Biochemist: The target is a GyrI-like domain-containing protein from Microbacterium: MAELLIGRRDQLREQLDADARRLRSVEARLRTIEKENPVNTFTETPLPQLRLVQLSARIEEMSEIEEEIGGMFGRVNALIDAAGVDRVGPGIATYTTDGDGMVAAAAEQIGAAPVPAGLDAAVVPPQQRALTTRYVGDDLSGIQQAWQALVAEVEARGLVPQGTCREVYERTPFDGPAGGWVVDLQQPVA

The starting design is a minibinder of 87 residues: NNDDEEGWLVMMFGRFETPDGLEYYFKARSRDGRLRVTVKRRPPGEKKWETLNFDDADEFERFVEENFTEEQAELIIAIARAIERAR

Backbone model:
């Protein structure tokens, strides 16, 4: 009797040890899979009307977009600060087809405050449908790939791109010590 | 030339790594199912661009298949087809 019970205890201990090792191995593999295969989530949603204060520029070269937008955001934010106005939401970049080119705008939301001198007021119309994805990164170096994936998904779903694209900067490195970017990418579709 | 005045949809996209190490950028334009693509490419660090123009989607797709990995080509072609259908 006692020898049988000792044997069962030893078998159970070995089984628990094996299961613990297997569990740690599965957890390690899951962490590896998550790092190697980040999940892009694409969501259809309507987009609200935006009321913006902004600067804009015609863009001829893709290689120039980041510098142009960054420079415009710097100037927009300097003019808002000089006017003593508070933001009421995230910064937004917009991209609109214009003839054979593209107009990029760097924009901020200031609610009902008067438009600061040197900035333009803009209204971006609401959209009934957009395909959206979220970009997360330590810098903006991957944001073009996120746009490419979004537009490829538009094609895969048989949707038709249209309207003004939006980048909504939900978090920037300047928001706190966490550092990093969270950007909602939004492609209106029909 | 007045083609540009009638509201093409335009999308710019890049930057692609290729087996030959060239940096690529694309400007795809579409109106009424007609696709035009301008490709700009250069070795990294060079100032001067080589420019290629495609007025035919099949010609563009063959170019892409010849110069990019299979996975890159599928992505570029999917984006171009989305632009071609755009309104």
């Amino acid at each position: 009797m006692a020898e049988l019970l000792i044997g069962r205890r030893d078998q159970l201990r070995e089984q628990l040890d094996a299961d613990a090792r297997r569990l740690r191995s599965v957890e390690a593999r899951l962490r590896t899979i998550e790092k190697e295969n980040p999940v892009n989530t694409f969501t259809e949603t309507p987009l609200p009307q935006l009321r913006l204060v902004q600067l804009s520029a015609r863009i001829e070269e893709m290689s120039e977009i980041e510098e142009e937008i960054g420079g415009m955001f710097g100037r927009v934010n300097a003019l808002i600060d000089a006017a003593g106005v508070d933001r009421v939401g995230p910064g937004i970049a917009t991209y609109t087809t214009d003839g054979d080119g593209m107009v990029a705008a760097a924009a901020e939301q200031i609610g009902a405050a008067p438009v600061p001198a040197g900035l333009d007021a803009a209204v971006v119309p609401p959209q009934q449908r957009a395909l959206t994805t979220r970009y997360v990164g330590d810098d903006l170096s991957g944001i073009q790939q996120a746009w490419q994936a979004l537009v490829a998904e538009v094609e895969a779903r048989g949707l038709v791109p249209q309207g003004t694209c939006r980048e909504v900067y939900e978090r920037t490195p300047f928001d706190g010590p966490a550092g990093g970017w969270v950007v909602d990418l939004q492609q209106p579709v029909a | 030339n007045n083609d540009d005045e009638e509201g093409w949809l335009v999308m710019m996209f890049g930057r692609f790594e290729t087996p030959d190490g060239l940096e690529y950028y694309f400007k795809a334009r579409s109106r009424d199912g007609r696709l035009r693509v301008t490709v700009k490419r250069r070795p990294p660090g060079e100032k001067k661009w080589e420019t290629l123009n495609f007025d035919d989607a099949d010609e563009f797709e063959r170019f892409v298949e010849e110069n990019f990995t299979e996975e890159q080509a599928e992505l570029i072609i999917a984006i171009a087809r989305a632009i071609e259908r755009a309104r």

Where do they meet?

Structural biologist: All structures and binding outcomes here are computed, not measured. The binder's sheet covers a patch where the target's Ile59 and Met62 lie among acidic Glu60, Glu61 and Asp100. Binder Val10, Gly14 and Arg15 make backbone hydrogen bonds to target Thr97, Gln148 and Gln144, respectively. The binder's second helix lies against the target helix bearing Gln148, Val151, Ala152 and Glu155, and its tail reaches the target loop around Val160 and Pro161.

Biochemist: Taking that as the working design, is binding lost with Arg29Lys?

Structural biologist: Yes, predicted binding declines sharply. Arg29, on the binder's third strand, both rests against target Asp100 and forms a salt bridge with it. Lysine keeps the bridge but not the packing. The binder shifts, losing other contacts, including that of its Met11 with target Val151. Charge alone seems insufficient here, and arginine's broad, flat tip may help seat the binder.

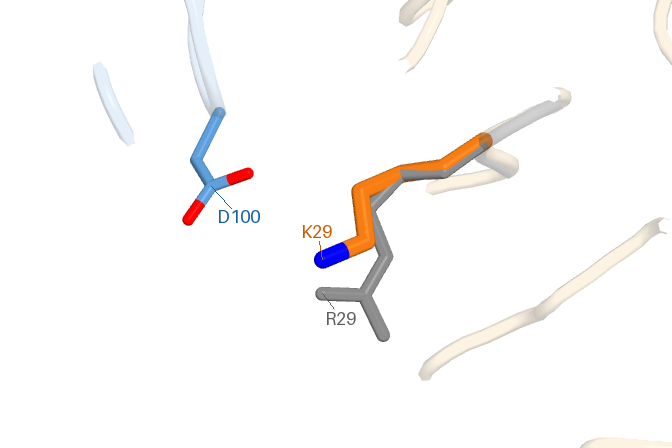
Arg29Lys beside target Asp100, with the old binder laid onto the new pose, the old side chain gray, the new one orange and target residues blue. Only one of the repeated predictions is pictured each time, with dashes for its possible hydrogen bonds; some don't hold up in repeat predictions, and the text doesn't count them.

Biochemist: Is the Tyr25Arg mutant worse at binding than the working design?

Structural biologist: No, it is predicted to be about equivalent. Tyr25, also on the third strand, lies against target Met62 and Ser63, whereas arginine only grazes them. Binder Lys40 stops packing against target Glu61, but binder Ala78 and Ala82 gain contacts with target Glu155 and Pro161, which may compensate. The change is not kept.

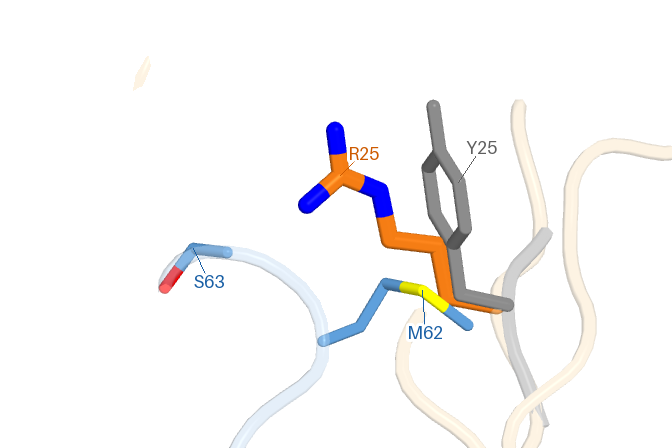
Tyr25Arg near target Met62 and Ser63, with the old binder laid onto the new pose.

Biochemist: True or false: Phe13Met strengthens binding.

Structural biologist: False; modelled binding gets much weaker. Phe13, on the binder's first strand, only brushes target Met62 and Gln148, and methionine brushes Met62 alone. The binder moves, and its Gly14 loses the backbone hydrogen bond to target Gln148. Such light direct contacts hardly explain the drop, though the rigid ring may support the binder's own shape.

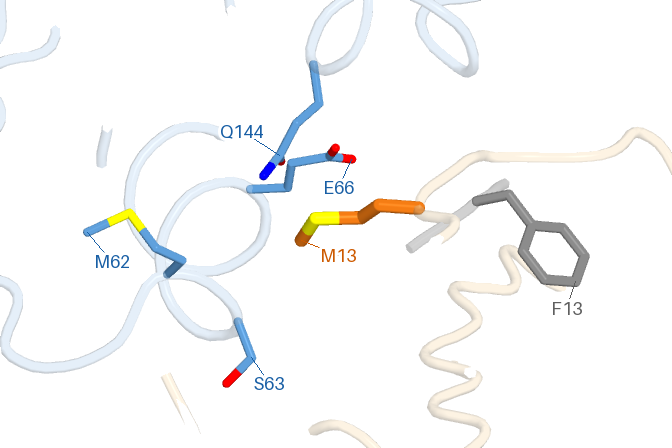
Phe13Met with target Met62, Ser63, Glu66 and Gln144, the old binder superposed on the new pose.

Biochemist: What is the expected effect of Phe16Tyr?

Structural biologist: It is expected to diminish binding. Phe16, on the second strand, leans on target Gln148. Tyrosine preserves that contact and adds a hydrogen bond to the same residue, while binder Arg87 comes away from target Val160. That loss at the tail may outweigh the new bond.

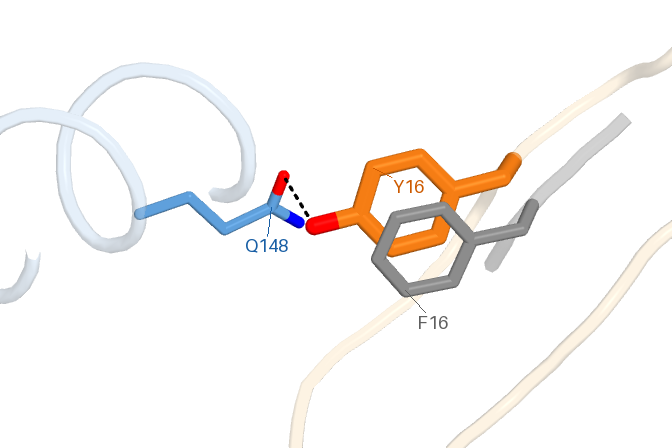
Phe16Tyr beside target Gln148.

Biochemist: Is Lys27Pro an upgrade or a downgrade?

Structural biologist: Neither; the prediction is a sideways move. Lys27, on the third strand, hydrogen bonds to the backbone of target Asp100, while proline sits against target Met62 instead. Other contacts rearrange: binder Phe13 and Arg15 replace Gly14 in bonding to target Gln148, and binder Leu9 reaches target Thr97, but some packing on target Val151 and Ile59 goes. The trades appear to cancel, and lysine stays.

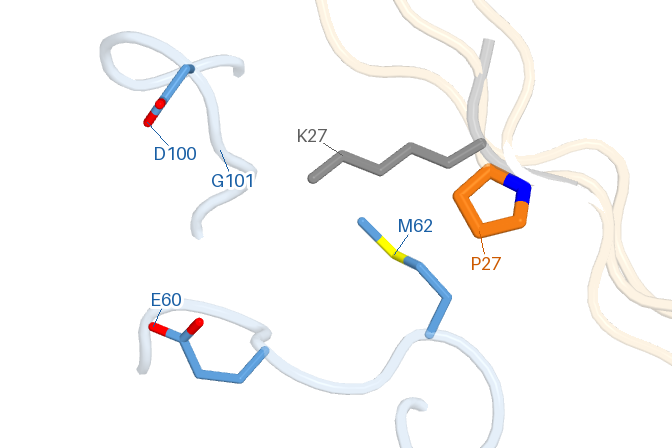
Lys27Pro among target Glu60, Met62, Asp100 and Gly101.

Biochemist: Is binding lost with Arg87Met?

Structural biologist: Yes, predicted binding falls steeply. Arg87, the binder's last residue, rests on target Val160. With methionine there is no reliable placement of the binder, so there are no new contacts to interpret. A hydrophobic neighbor evidently does not guarantee that a more hydrophobic side chain will suit.

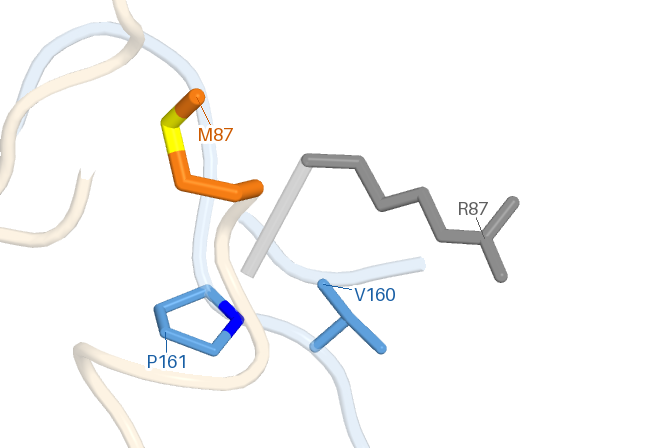
Arg87Met near target Val160 and Pro161.

Biochemist: Does the Tyr25Glu mutant bind worse than the working design?

Structural biologist: No, it is predicted to bind better. Glutamate keeps tyrosine's contact with target Met62 and gives up Ser63. On the binder's first strand, Leu9 now meets target Thr97 and Met12 meets target Glu61, although binder Gly14 loses its hydrogen bond and Lys40 its packing on Glu61. An acid is no obvious match for this acidic patch, so the benefit may come from how the first strand settles. This mutant becomes the working design.

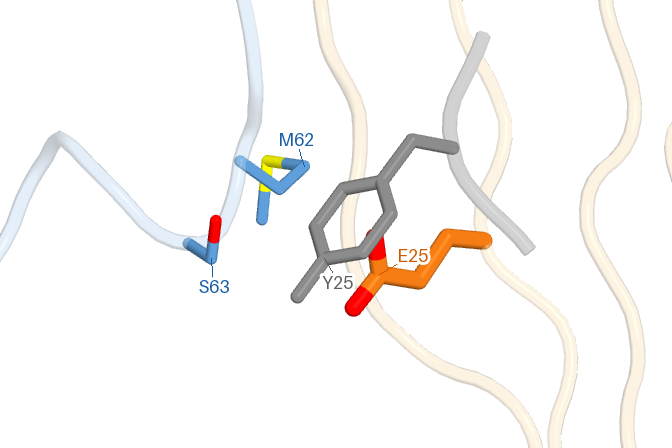
Tyr25Glu beside target Met62 and Ser63.

Biochemist: True or false: adding Arg81Ile strengthens binding.

Structural biologist: False; computed binding weakens. Arg81, on the second helix, lies against target Glu155. Isoleucine does too, and also touches target Arg21, but two hydrogen bonds disappear: binder Ala82 to target Glu155, and binder Arg85 to the backbone of target Leu159. The extra packing probably fails to repay those polar links.

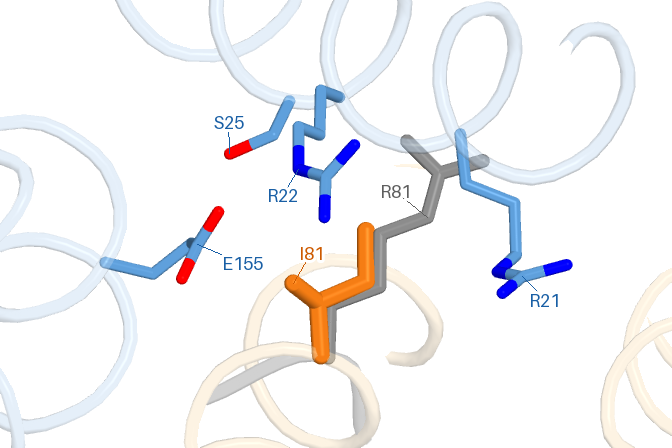
Arg81Ile with target Arg21, Arg22, Ser25 and Glu155, the old binder laid onto the new pose.

Biochemist: Briefly, what should Arg85Glu do?

Structural biologist: It is expected to reduce binding. Arg85, at the end of the second helix, forms a salt bridge with target Glu155 and donates a hydrogen bond to the backbone of target Leu159. Glutamate does neither and merely skims target Val160. Binder Met11 also leaves target Val151, and binder Glu25 comes close to the like charge of target Glu61. The likeliest cause is the loss of a positive hydrogen bond donor facing an acid.

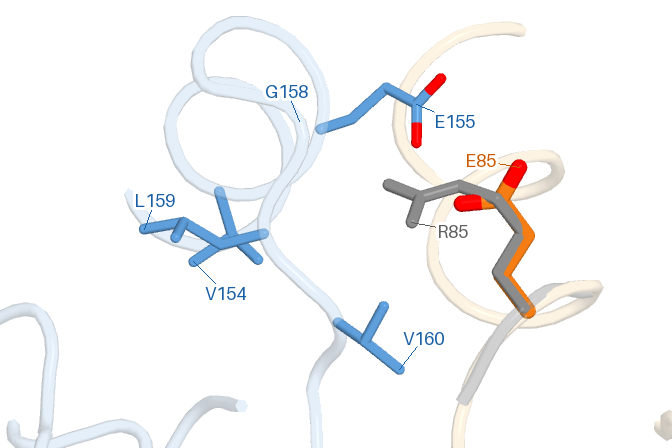
Arg85Glu near target Val154, Glu155, Gly158, Leu159 and Val160.

Biochemist: Upgrade or downgrade for Phe16Lys?

Structural biologist: Neither; predicted binding holds level. The ring's contact with target Gln148 goes, and lysine finds no lasting partner. However, binder Phe13 and Gly14 engage Gln148, and binder Arg15 gains a salt bridge with target Glu36. The neighbors seem to cover for the missing ring, but the change is not carried forward.

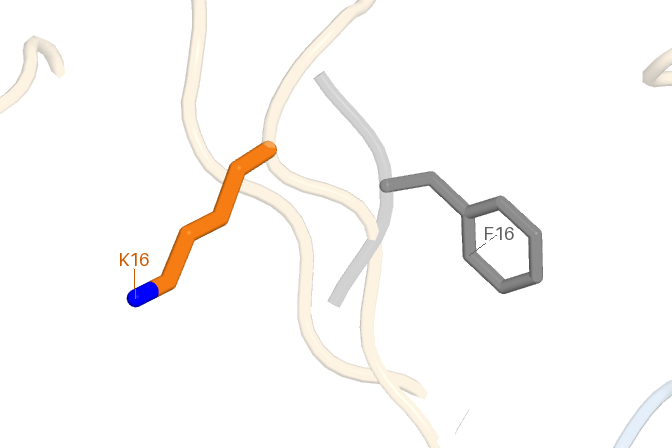
Phe16Lys with the old binder laid onto the new pose and no target residue close enough to draw.

Biochemist: Does Ile79Phe cost any binding?

Structural biologist: Yes, a great deal in the prediction. Ile79, on the second helix, fits against target Gln148 and Val151. The phenylalanine mutant gives no trustworthy arrangement of the complex. The ring may be too bulky for the space between the helices, but no contacts are available to confirm that.

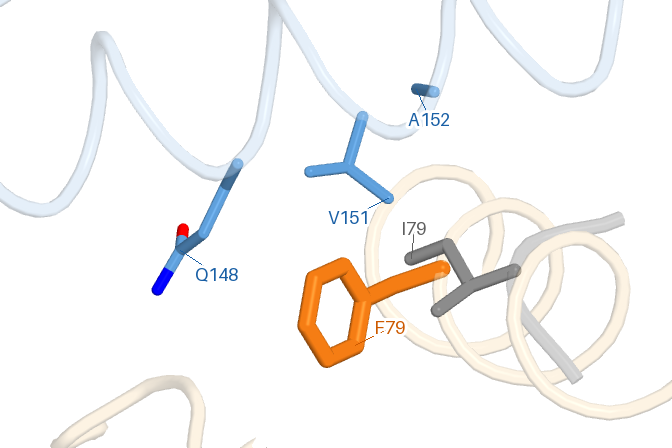
Ile79Phe beside target Gln148, Val151 and Ala152.

Biochemist: Is the Leu9Phe mutant a poorer binder than the working design?

Structural biologist: No, it is modelled as a better one. Leu9, on the first strand, touches target Thr97, whereas phenylalanine lies against target Pro161 and Gln162. Binder Trp8 also settles onto target Gly99 and Asp100, and binder Gly14 regains its bond to target Gln148. Aromatic rings often pack well on proline, which may be what helps here. The working design now carries Leu9Phe/Tyr25Glu.

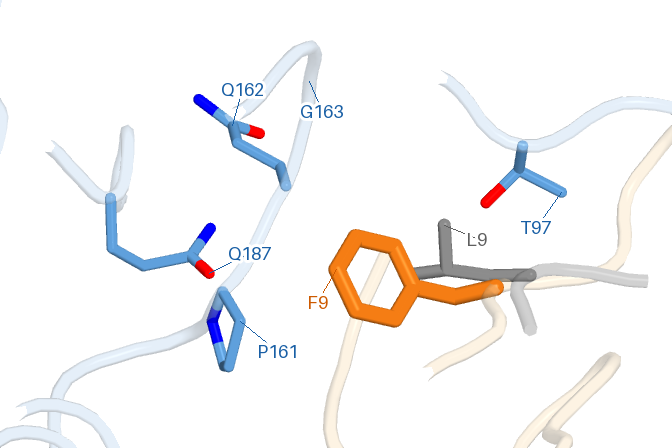
Leu9Phe among target Thr97, Pro161, Gln162, Gly163 and Gln187.

Biochemist: True or false: Glu6Asp improves binding.

Structural biologist: False; predicted binding is essentially unchanged. Neither acid makes a persistent target contact from this binder loop, so shortening the side chain probably has little to disturb. Glutamate stays.

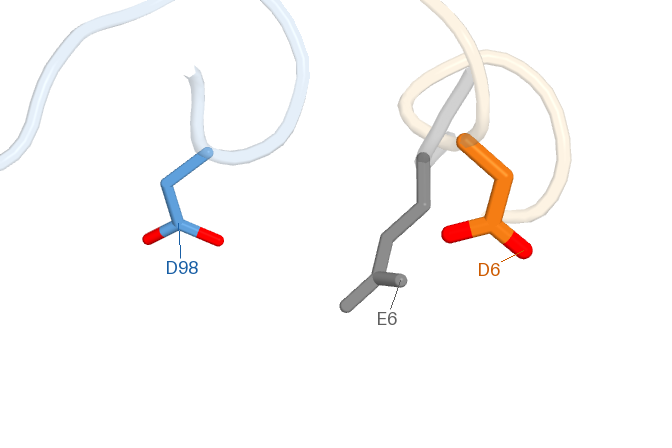
Glu6Asp with target Asp98.

Biochemist: What effect is expected from Glu74Arg?

Structural biologist: No appreciable effect on binding is expected. The change reverses a charge on the second helix, but neither side chain engages the target consistently, which likely explains the tolerance. The working design is unaltered.

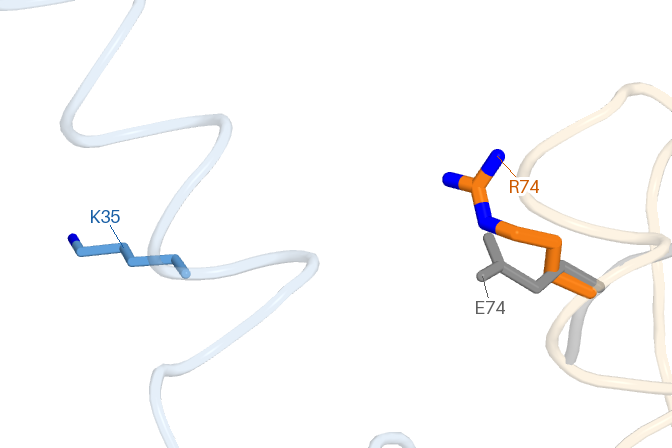
Glu74Arg with target Lys35.

Biochemist: Is Ala78Ser a step up or a step down?

Structural biologist: Neither, by the prediction. Alanine and serine both sit against target Ala152 from the second helix. Serine is apparently small enough to fit, but its hydroxyl gains no hydrogen bond to the target, and alanine is retained.

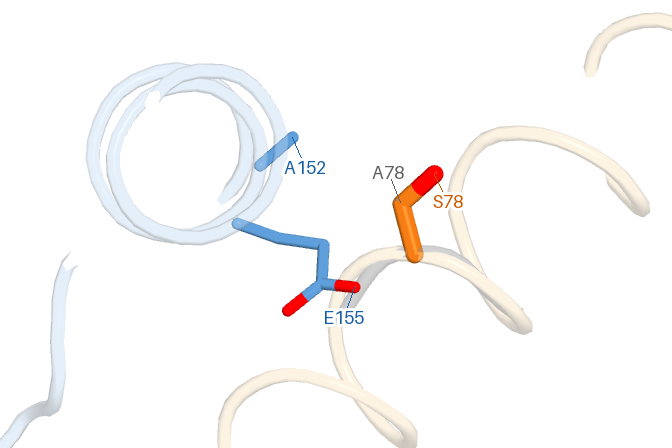
Ala78Ser beside target Ala152 and Glu155.

Biochemist: Is binding lost with Lys40Arg?

Structural biologist: No, it is predicted to be preserved. Lys40, on the fourth strand, forms a salt bridge with target Glu61, and arginine keeps it while adding packing. Binder Phe13 and Arg15 gain contacts with target Gln148 and Met62, but binder Phe16 leaves Gln148 and binder Glu25 approaches the negative Glu61. Gains and costs seem balanced, and lysine stays.

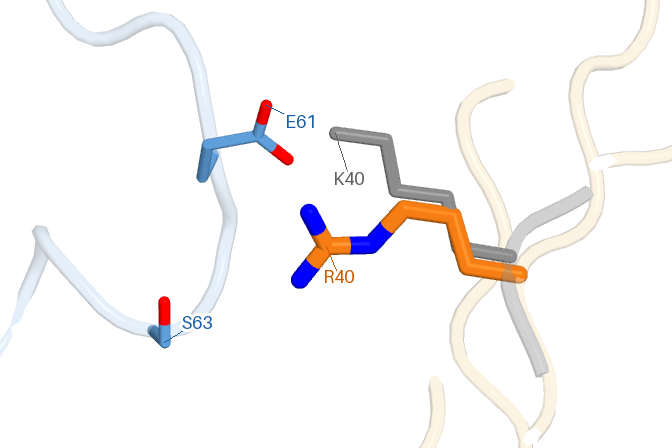
Lys40Arg near target Glu61 and Ser63.

Biochemist: Which design comes out best overall?

Structural biologist: The Leu9Phe/Tyr25Glu mutant, predicted to bind far better than the start: NNDDEEGWFVMMFGRFETPDGLEYEFKARSRDGRLRVTVKRRPPGEKKWETLNFDDADEFERFVEENFTEEQAELIIAIARAIERAR

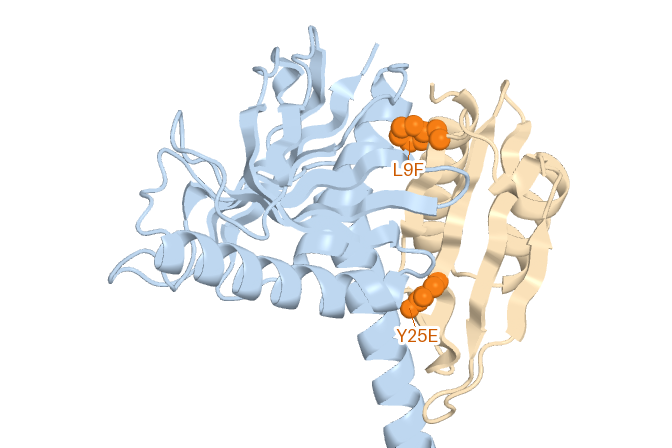
The whole final complex, with the target pale blue, the binder pale orange and the Leu9Phe/Tyr25Glu side chains as orange spheres.

Biochemist: So what does this target want from a binder?

Structural biologist: The predictions favor a hydrophobic first strand: aromatic Phe9 against target Pro161, Val10 along target Thr97, Met11 on target Val151 and Met12 on the target stretch from Ile59 to Met62. On the third strand they favor glutamate over tyrosine or arginine at position 25, and arginine at 29 against target Asp100. On the second helix, a small residue at 78 suits target Ala152, and Ile79 suits target Gln148 and Val151. Arginines at binder positions 81, 85 and 87 are preferred for meeting target Glu155 and the loop beyond it.

Binder positions 6 and 74 tolerate the changes tried, 27 accepts proline, and 40 takes either lysine or arginine. Position 16 accepts lysine yet fares worse with tyrosine, so an added hydrogen bond is no assurance of a gain. The predictions argue against isoleucine at 81 and an acid at 85, and most strongly against lysine at 29, a bulky ring at 79, and methionine in place of Phe13 or Arg87.